A phenylalanine on one of the target's strands, with methionines for neighbours, gives this binding site its greasy character. The target is a C-type lysozyme inhibitor domain-containing protein from an unclassified member of the Rhodocyclales, and the sequence may cover just one domain. Every structure and outcome here is a computed prediction, and none is a laboratory measurement.

Target: MFAGVALVVAGCAVQPQSPQALSYRCDDGREFAVSVAPSGGEASIEIARMRFSLVADPAAAPGEQFSCSMLTLRRQGDLASVDMEGSQHFSNCRIKR

Starting design, an 88-residue minibinder: NLPPLSKLDKKFQFKVIKYRIRETYKKRGLEKSKEAKEHIRKLDKKDAENGGANKSDKKLAEMISLLEKALKSKKPYKYIEEIVKLLD

Predicted complex (target, then binder):
Amino acid sequence: MFAGVALVVAGCAVQPQSPQALSYRCDDGREFAVSVAPSGGEASIEIARMRFSLVADPAAAPGEQFSCSMLTLRRQGDLASVDMEGSQHFSNCRIKR
Amino acid sequence: NLPPLSKLDKKFQFKVIKYRIRETYKKRGLEKSKEAKEHIRKLDKKDAENGGANKSDKKLAEMISLLEKALKSKKPYKYIEEIVKLLD
């Protein structure tokens, strides 16, 4: 009999460091910022001071595609694009250095 | 600093308004209600017709202001109803 004492300190103490938002600038000069949750399963995109919560696409490579009903964010290396249901895209966007 | 929503094109502004209203009903479990379906139907119709492109800047700014109030409110539906009235 053991005390199964694993009082696991919730020592996965991965403190929620403010996820550093990555800023992207697109060919048309528009910008957006992206933060990805530490789990990689969620992201947030900020366009025009409006924040959208996105969920990772399990069929895509990790960290490369996130969406909500309005937007799909795709990232490959330093490049990103945002598809919007309807008529507009943010394309050829690169991380700002 | 990112620009405010009002600095982006009107079609995008309208789609944000529509998305947020739909999400407000969804979070409250009311997306299937008769009222929500009618409001969403009107929003979808206007989006398909001109995507907000013909709305004056003043009307879109008013809709966005009402939306911000709705998102903070315990009683969002009166603000949403005001937004839908502005669709004319």

That phenylalanine is the target's Phe52, and the methionines are Met50, Met70 and Met84. The binder lays its first helix across them, preceded by an N-terminal loop that passes the target's Ala48 and Arg49. Each step makes one mutation in the binder and is compared with the parent, the best design so far.

Tyr19, in the binder's first helix, rests against the target's Phe52, Cys68 and Met70. Is p.Tyr19Phe expected to increase affinity?

Prediction: No; a decrease is expected. The variant cannot be placed on the target with confidence. Only a hydroxyl is removed, so that group seems to matter, although the starting contacts do not show why.

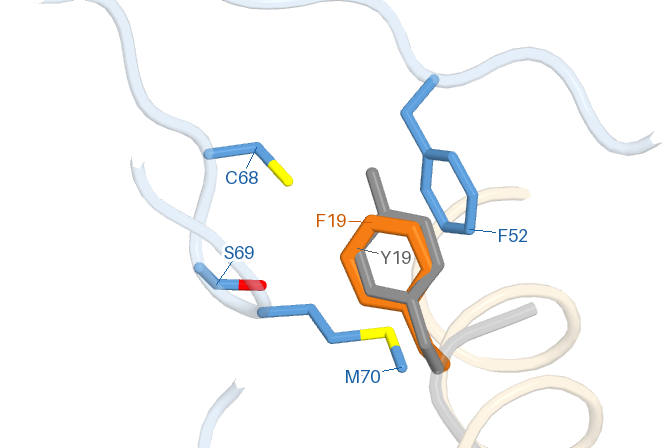
The p.Tyr19Phe mutation near the target's Phe52, Cys68, Ser69 and Met70, with the old side chain gray, the new one orange and target residues blue. Each close-up shows one of several predicted models, with close polar atoms joined by dashes; some don't hold up in repeat predictions, and the text doesn't count them.

On the same helix, Phe12 lies against the target's Ile47, Met70 and Met84. Does p.Phe12Ile undermine what the parent does well?

Prediction: Yes, it undermines the modelled binding. No reliable arrangement of the complex emerges. Isoleucine is hydrophobic too, but probably lacks the reach and flat face of the ring.

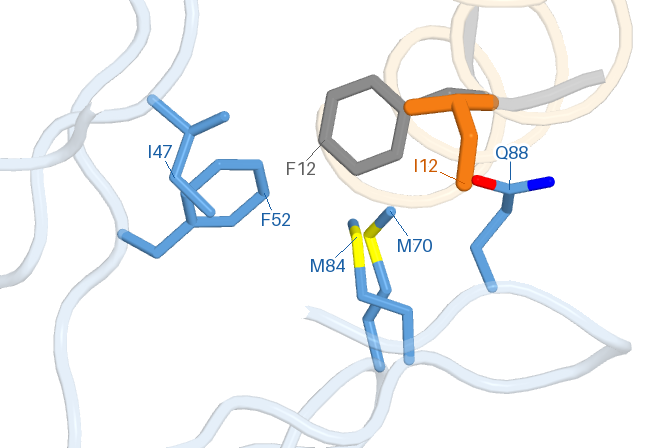
The p.Phe12Ile mutation with the target's Ile47, Phe52, Met70 and Met84.

Pro3, in the binder's N-terminal loop, only grazes the target's Ala48 and Arg49. Does the p.Pro3Trp variant show enhanced affinity over the parent?

Prediction: No, computed affinity is diminished, and the binder's position becomes uncertain. Such light contacts explain little, but proline restricts the backbone and may hold this loop in shape.

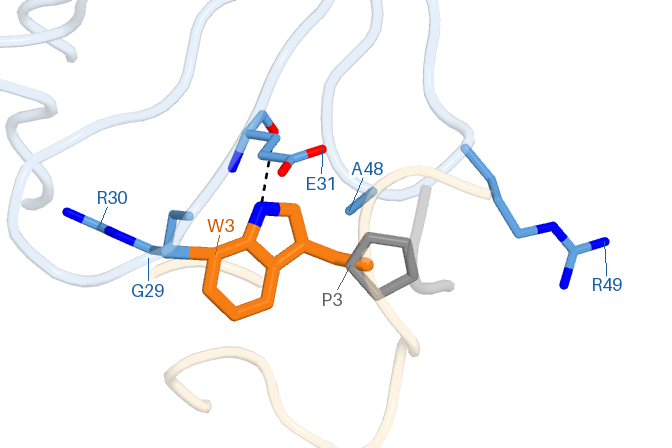
The p.Pro3Trp mutation with the target's Arg30, Glu31, Ala48 and Arg49.

Return to Phe12, still against the target's Ile47, Met70 and Met84. Would you estimate that p.Phe12Val improves, impairs or maintains binding?

Prediction: It likely impairs binding. Again there is no trustworthy placement. Valine is even smaller than isoleucine, which supports the idea that a short, branched side chain cannot fill this space.

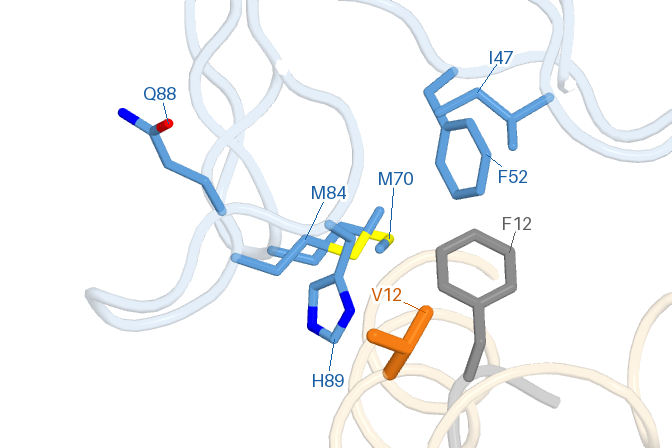
The p.Phe12Val mutation with the target's Ile47, Phe52, Met70 and Met84.

Leu8, early in the first helix, touches the target's Ala48. Does binding get worse or better with p.Leu8Asp?

Prediction: Far better, most likely, and this variant becomes the parent. The binder shifts, and Asp8 lies against the target's Arg30, while binder Asp9 now meets Ala48. In the binder's loop, Pro3 takes over from Leu2 the backbone hydrogen bond to the target's Arg49, Leu5 gains contact with Arg49, and Leu2 leaves the target's Glu31 and Glu46. A negative charge plausibly suits the neighbourhood of an arginine, though the gain may owe as much to the overall repositioning.

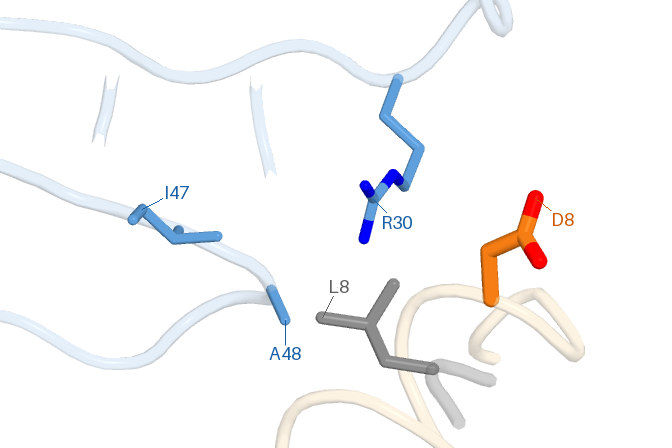
The p.Leu8Asp mutation with the target's Arg30, Ile47 and Ala48.

In this new parent, Phe12 sits among the target's Ile47, Ala48, Phe52 and Phe90. Is p.Phe12Trp expected to increase affinity?

Prediction: No; a decrease is expected. Trp12 loses Ala48 but additionally reaches the target's Met70, Leu71, Met84 and His89, and binder Arg20 settles against Phe52. Touching more need not mean fitting better. With smaller and larger replacements both faring worse, the space seems sized for phenylalanine.

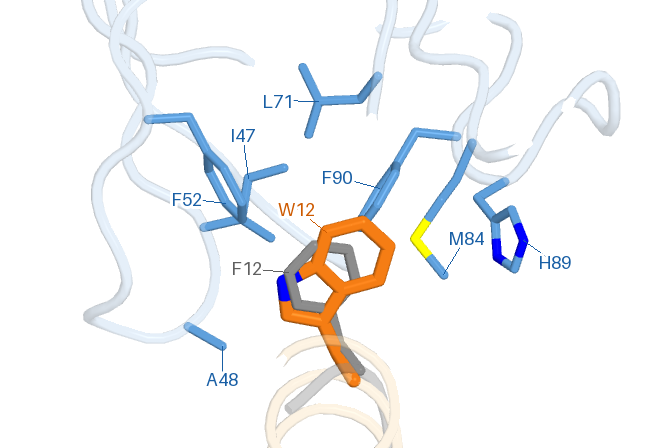
The p.Phe12Trp mutation with the target's Ile47, Ala48, Phe52, Leu71, Met84, His89 and Phe90.

Asp57, in the binder's third helix, has no lasting contact with the target. Does p.Asp57Tyr undermine the parent's interface?

Prediction: No, it keeps pace in modelled binding, and the parent stays. Tyr57 just brushes the target's Arg49, while binder Tyr19 loses contact with the target's Ser69. The new ring is probably too peripheral to add much.

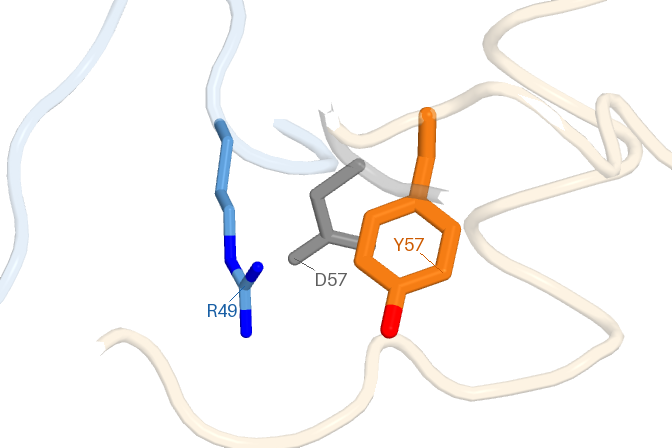
The p.Asp57Tyr mutation near the target's Arg49, with the old binder overlaid on the new pose.

Leu5, in the N-terminal loop, leans on the target's Arg49. Does the p.Leu5Tyr variant show enhanced affinity?

Prediction: No, computed affinity is diminished. Tyr5 keeps the Arg49 contact and binder Pro3 also leans on that arginine, but Phe12 loses the target's Ala48. The bulkier ring may sit awkwardly between the loop and the target.

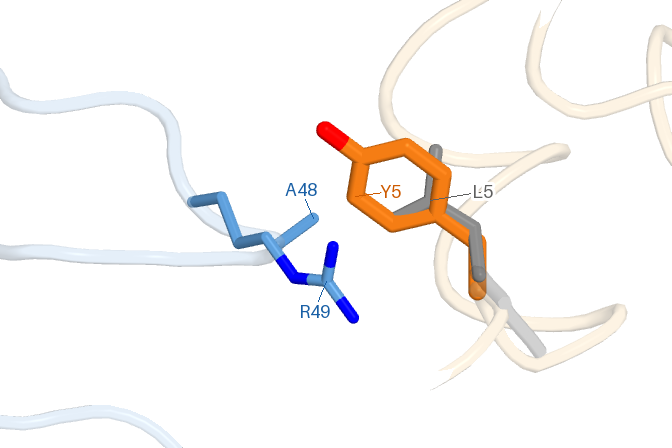
The p.Leu5Tyr mutation with the target's Ala48 and Arg49.

Val16, a helical turn beyond Phe12, nestles against the target's Met50, Phe52 and Met70. Do you estimate that p.Val16Gln improves, impairs or maintains binding?

Prediction: It likely impairs binding. Gln16 keeps Met50 and Phe52 but loses Met70. Binder Phe12 gains Met50 and Arg20 gains Phe52, yet Tyr19 parts from the target's Ser69 and binder Arg22 loses its salt bridge to the target's Glu85. A polar amide is probably ill suited to this oily patch.

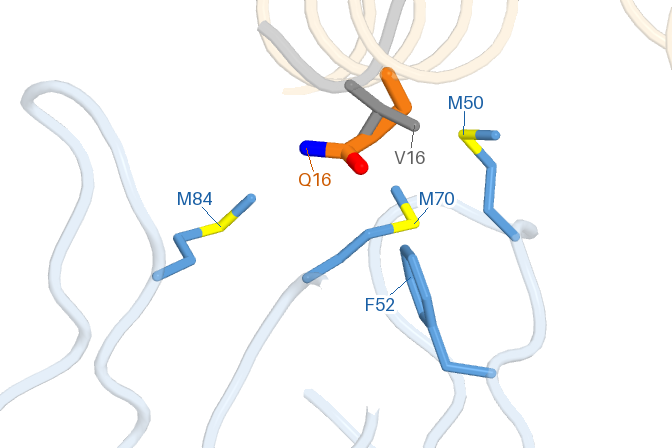
The p.Val16Gln mutation with the target's Met50, Phe52, Met70 and Met84.

Lys15, in the first helix, lies against the target's His89. Does binding get worse or better with p.Lys15Asn?

Prediction: Most likely neither, so the parent is kept. Asn15 touches the target's Gln88 instead, and binder Phe12 picks up Met50. This edge of the site seems to accept either polar side chain.

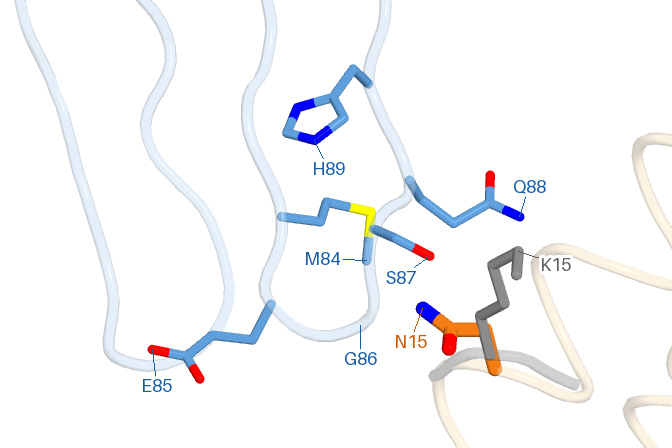
The p.Lys15Asn mutation with the target's Met84, Glu85, Gln88 and His89.

Leu67, in the third helix, makes no steady contact with the target. Is p.Leu67Ala expected to increase affinity?

Prediction: Yes, an increase is expected, and this variant, which retains Asp8, becomes the parent. Ala67 does not engage the target either, so contacts cannot explain the gain. Alanine favors helices, and its small size may change how the binder's helices settle together.

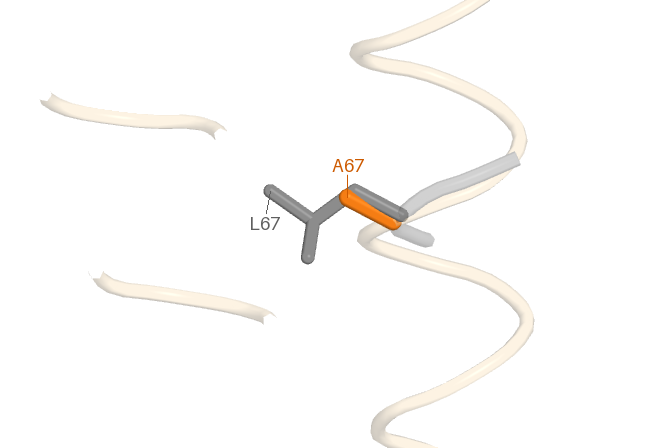
The p.Leu67Ala mutation, with no target residue near enough to draw.

Asn50, in a binder loop, also has no stable partner on the target. Does p.Asn50Ser undermine what this parent does well?

Prediction: No, modelled binding keeps pace, and the parent stands. Ser50 likewise stays clear of the target. Exchanging small polar residues away from the interface probably changes little.

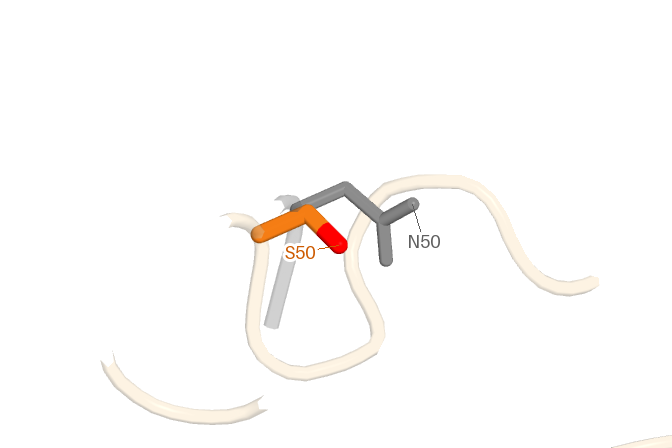
The p.Asn50Ser mutation, with no target residue within drawing range.

Val16 still meets the target's Met50, Phe52 and Met70. Does the p.Val16Thr variant show enhanced affinity?

Prediction: No, computed affinity is greatly diminished. Thr16 loses Met70, as glutamine did. Binder Phe12 gains Met50, but Tyr19 loses both its hydrogen bond to the backbone of the target's Ser69 and its contact with Glu85. Threonine has nearly valine's shape, with a hydroxyl replacing a methyl, so polarity is the likely problem for both replacements.

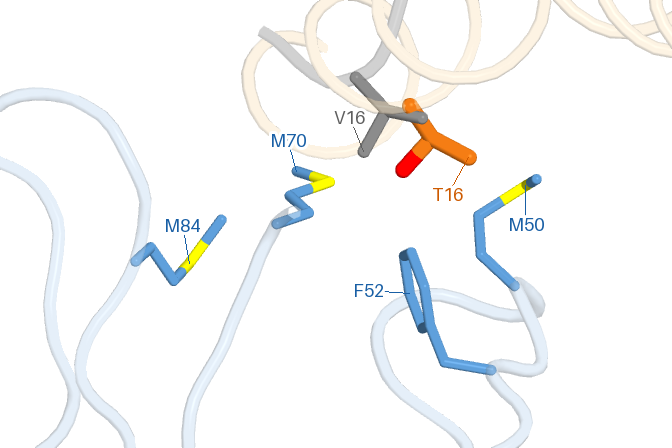
The p.Val16Thr mutation with the target's Met50, Phe52, Met70 and Met84.

Gln13, in the first helix, hydrogen-bonds to the backbone of the target's Ala48 and lies along Met50. What is your estimate for p.Gln13Arg: does it improve, impair or maintain binding?

Prediction: It likely maintains binding, and the parent is unchanged. Arg13 preserves both interactions. Like glutamine, it offers a hydrogen-bond donor on a flexible carbon stem, which may be all this position needs.

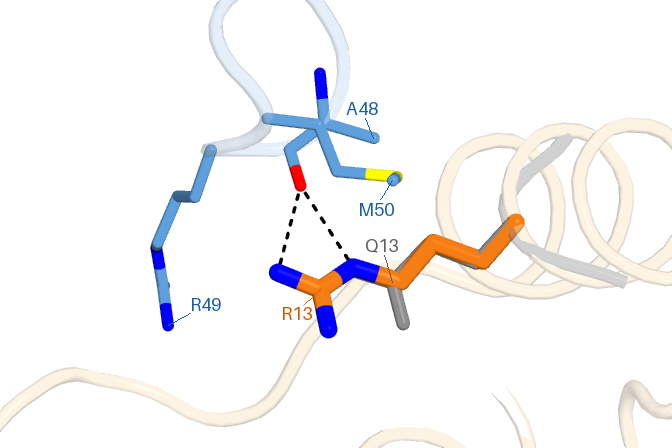
The p.Gln13Arg mutation with the target's Ala48, Arg49 and Met50.

Leu2, near the tip of the binder's loop, touches the target's Arg49. Does binding get worse or better with p.Leu2Arg?

Prediction: Most likely neither, and the parent stays. Arg2 keeps the contact while bringing its positive charge close to that of Arg49. Water around the chain end may soften the repulsion.

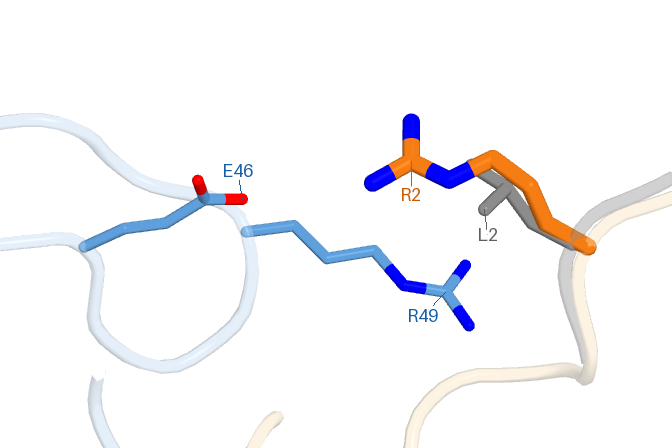
The p.Leu2Arg mutation with the target's Glu46 and Arg49.

Leu5 continues to lean on the target's Arg49. Is p.Leu5Tyr expected to increase affinity now that the parent carries Ala67?

Prediction: No; a decrease is expected again. Tyr5 holds on to Arg49, and binder Pro3 again comes against it. This time Phe12 keeps Ala48, so losing that contact cannot be the general explanation. Leucine seems to fit better, for reasons the contacts leave open.

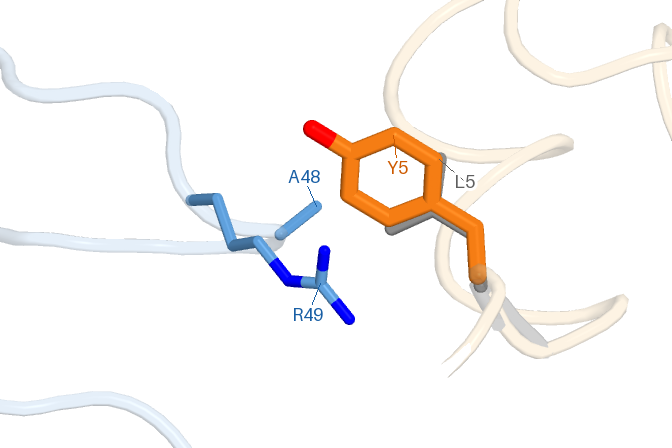
The p.Leu5Tyr mutation in the Ala67 parent, with the target's Ala48 and Arg49.

Consider Gln13 again, bonded to the backbone of the target's Ala48 and resting on Met50. Does p.Gln13Met undermine the parent's interface?

Prediction: Yes, it undermines the modelled binding. Met13 touches Ala48 and Met50 but makes no hydrogen bond. Binder Leu5 gains Ala48, Phe12 trades Ala48 for Met50, and Asp57 forms a salt bridge with the target's Arg49, evidently without making up the difference. Since arginine kept the hydrogen bond and held level, its loss is the likely cause.

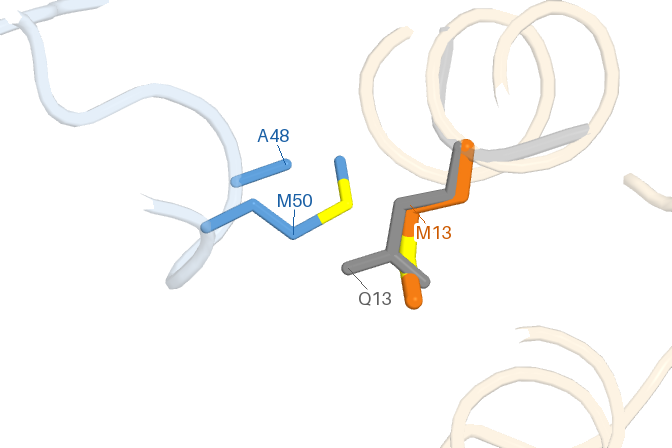
The p.Gln13Met mutation with the target's Ala48 and Met50, the old binder being overlaid on the new pose.

Arg20, farther along the first helix, only skims the target's Phe52 and Met70. Does the p.Arg20Gln variant show enhanced affinity?

Prediction: No, computed affinity is comparable, and the parent is retained. Gln20 has no persistent contact with the target, which suggests that the arginine's light touch contributes little.

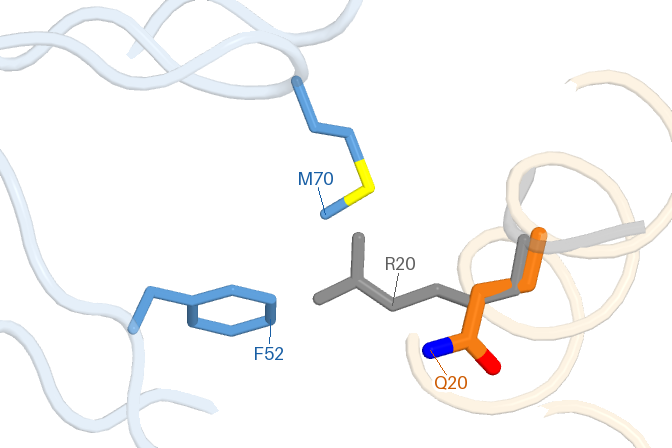
The p.Arg20Gln mutation with the target's Phe52 and Met70.

Ile64 reaches from the third helix to the target's Met50. Would you estimate that p.Ile64Arg improves, impairs or maintains binding?

Prediction: It likely maintains binding, so the parent stays. Arg64 still lies against Met50, perhaps using its carbon stem while its charged tip faces water.

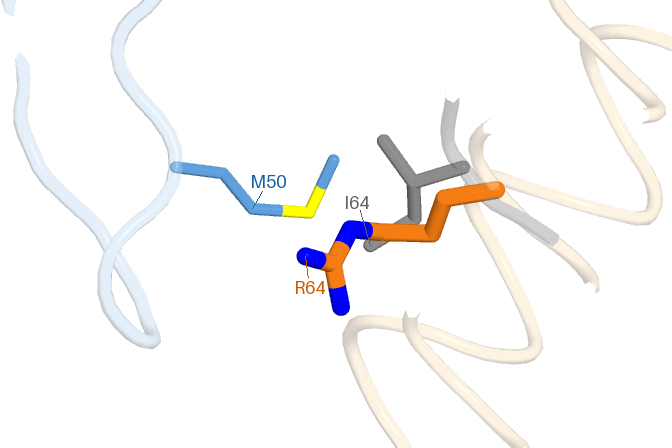
The p.Ile64Arg mutation with the target's Met50.

The best design overall carries p.Leu8Asp and p.Leu67Ala. It is predicted to bind far better than the starting design, and its interface is modelled with confidence.

Final design: NLPPLSKDDKKFQFKVIKYRIRETYKKRGLEKSKEAKEHIRKLDKKDAENGGANKSDKKLAEMISLAEKALKSKKPYKYIEEIVKLLD

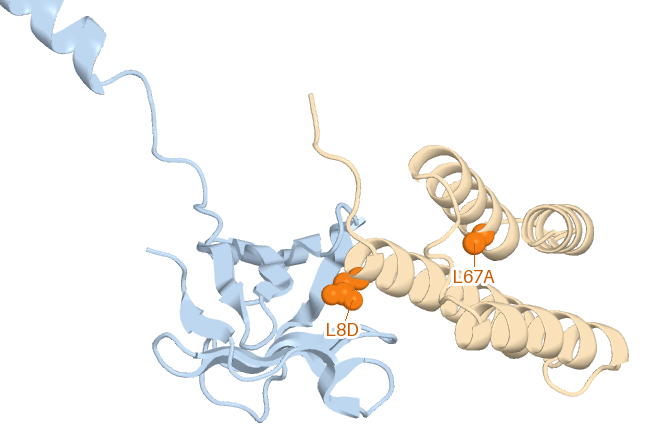
The whole final complex, with the target pale blue, the binder pale orange and the side chains that differ from the start as orange spheres.

So what does this target want from a binder? The predictions favor a helix with a closely fitted hydrophobic centre. That means phenylalanine at binder position 12, against the target's Ile47, Ala48, Phe52, Met84 and Phe90, and nonpolar valine at 16, against Met50, Phe52 and Met70.

Around that centre, they favor well-placed polar groups: aspartate at binder position 8 beside the target's Arg30, and a donor such as glutamine or arginine at 13 for the backbone of Ala48. Tyrosine at 19 hydrogen-bonds to the target's Ser69 in the final model, which may be why its hydroxyl matters. Binder Arg22 adds a salt bridge to the target's Glu85, though no step tests it directly. The loop along the target's Arg49 does best with Pro3 and Leu5, and alanine is preferred to leucine at 67, away from the interface. Binder positions 2, 15, 20, 50, 57 and 64 each tolerate the one replacement tried.

The predictions argue against shrinking or enlarging Phe12, making position 16 polar, removing the hydrogen-bonding groups at 13 or 19, and putting bulky aromatic rings at 3 or 5.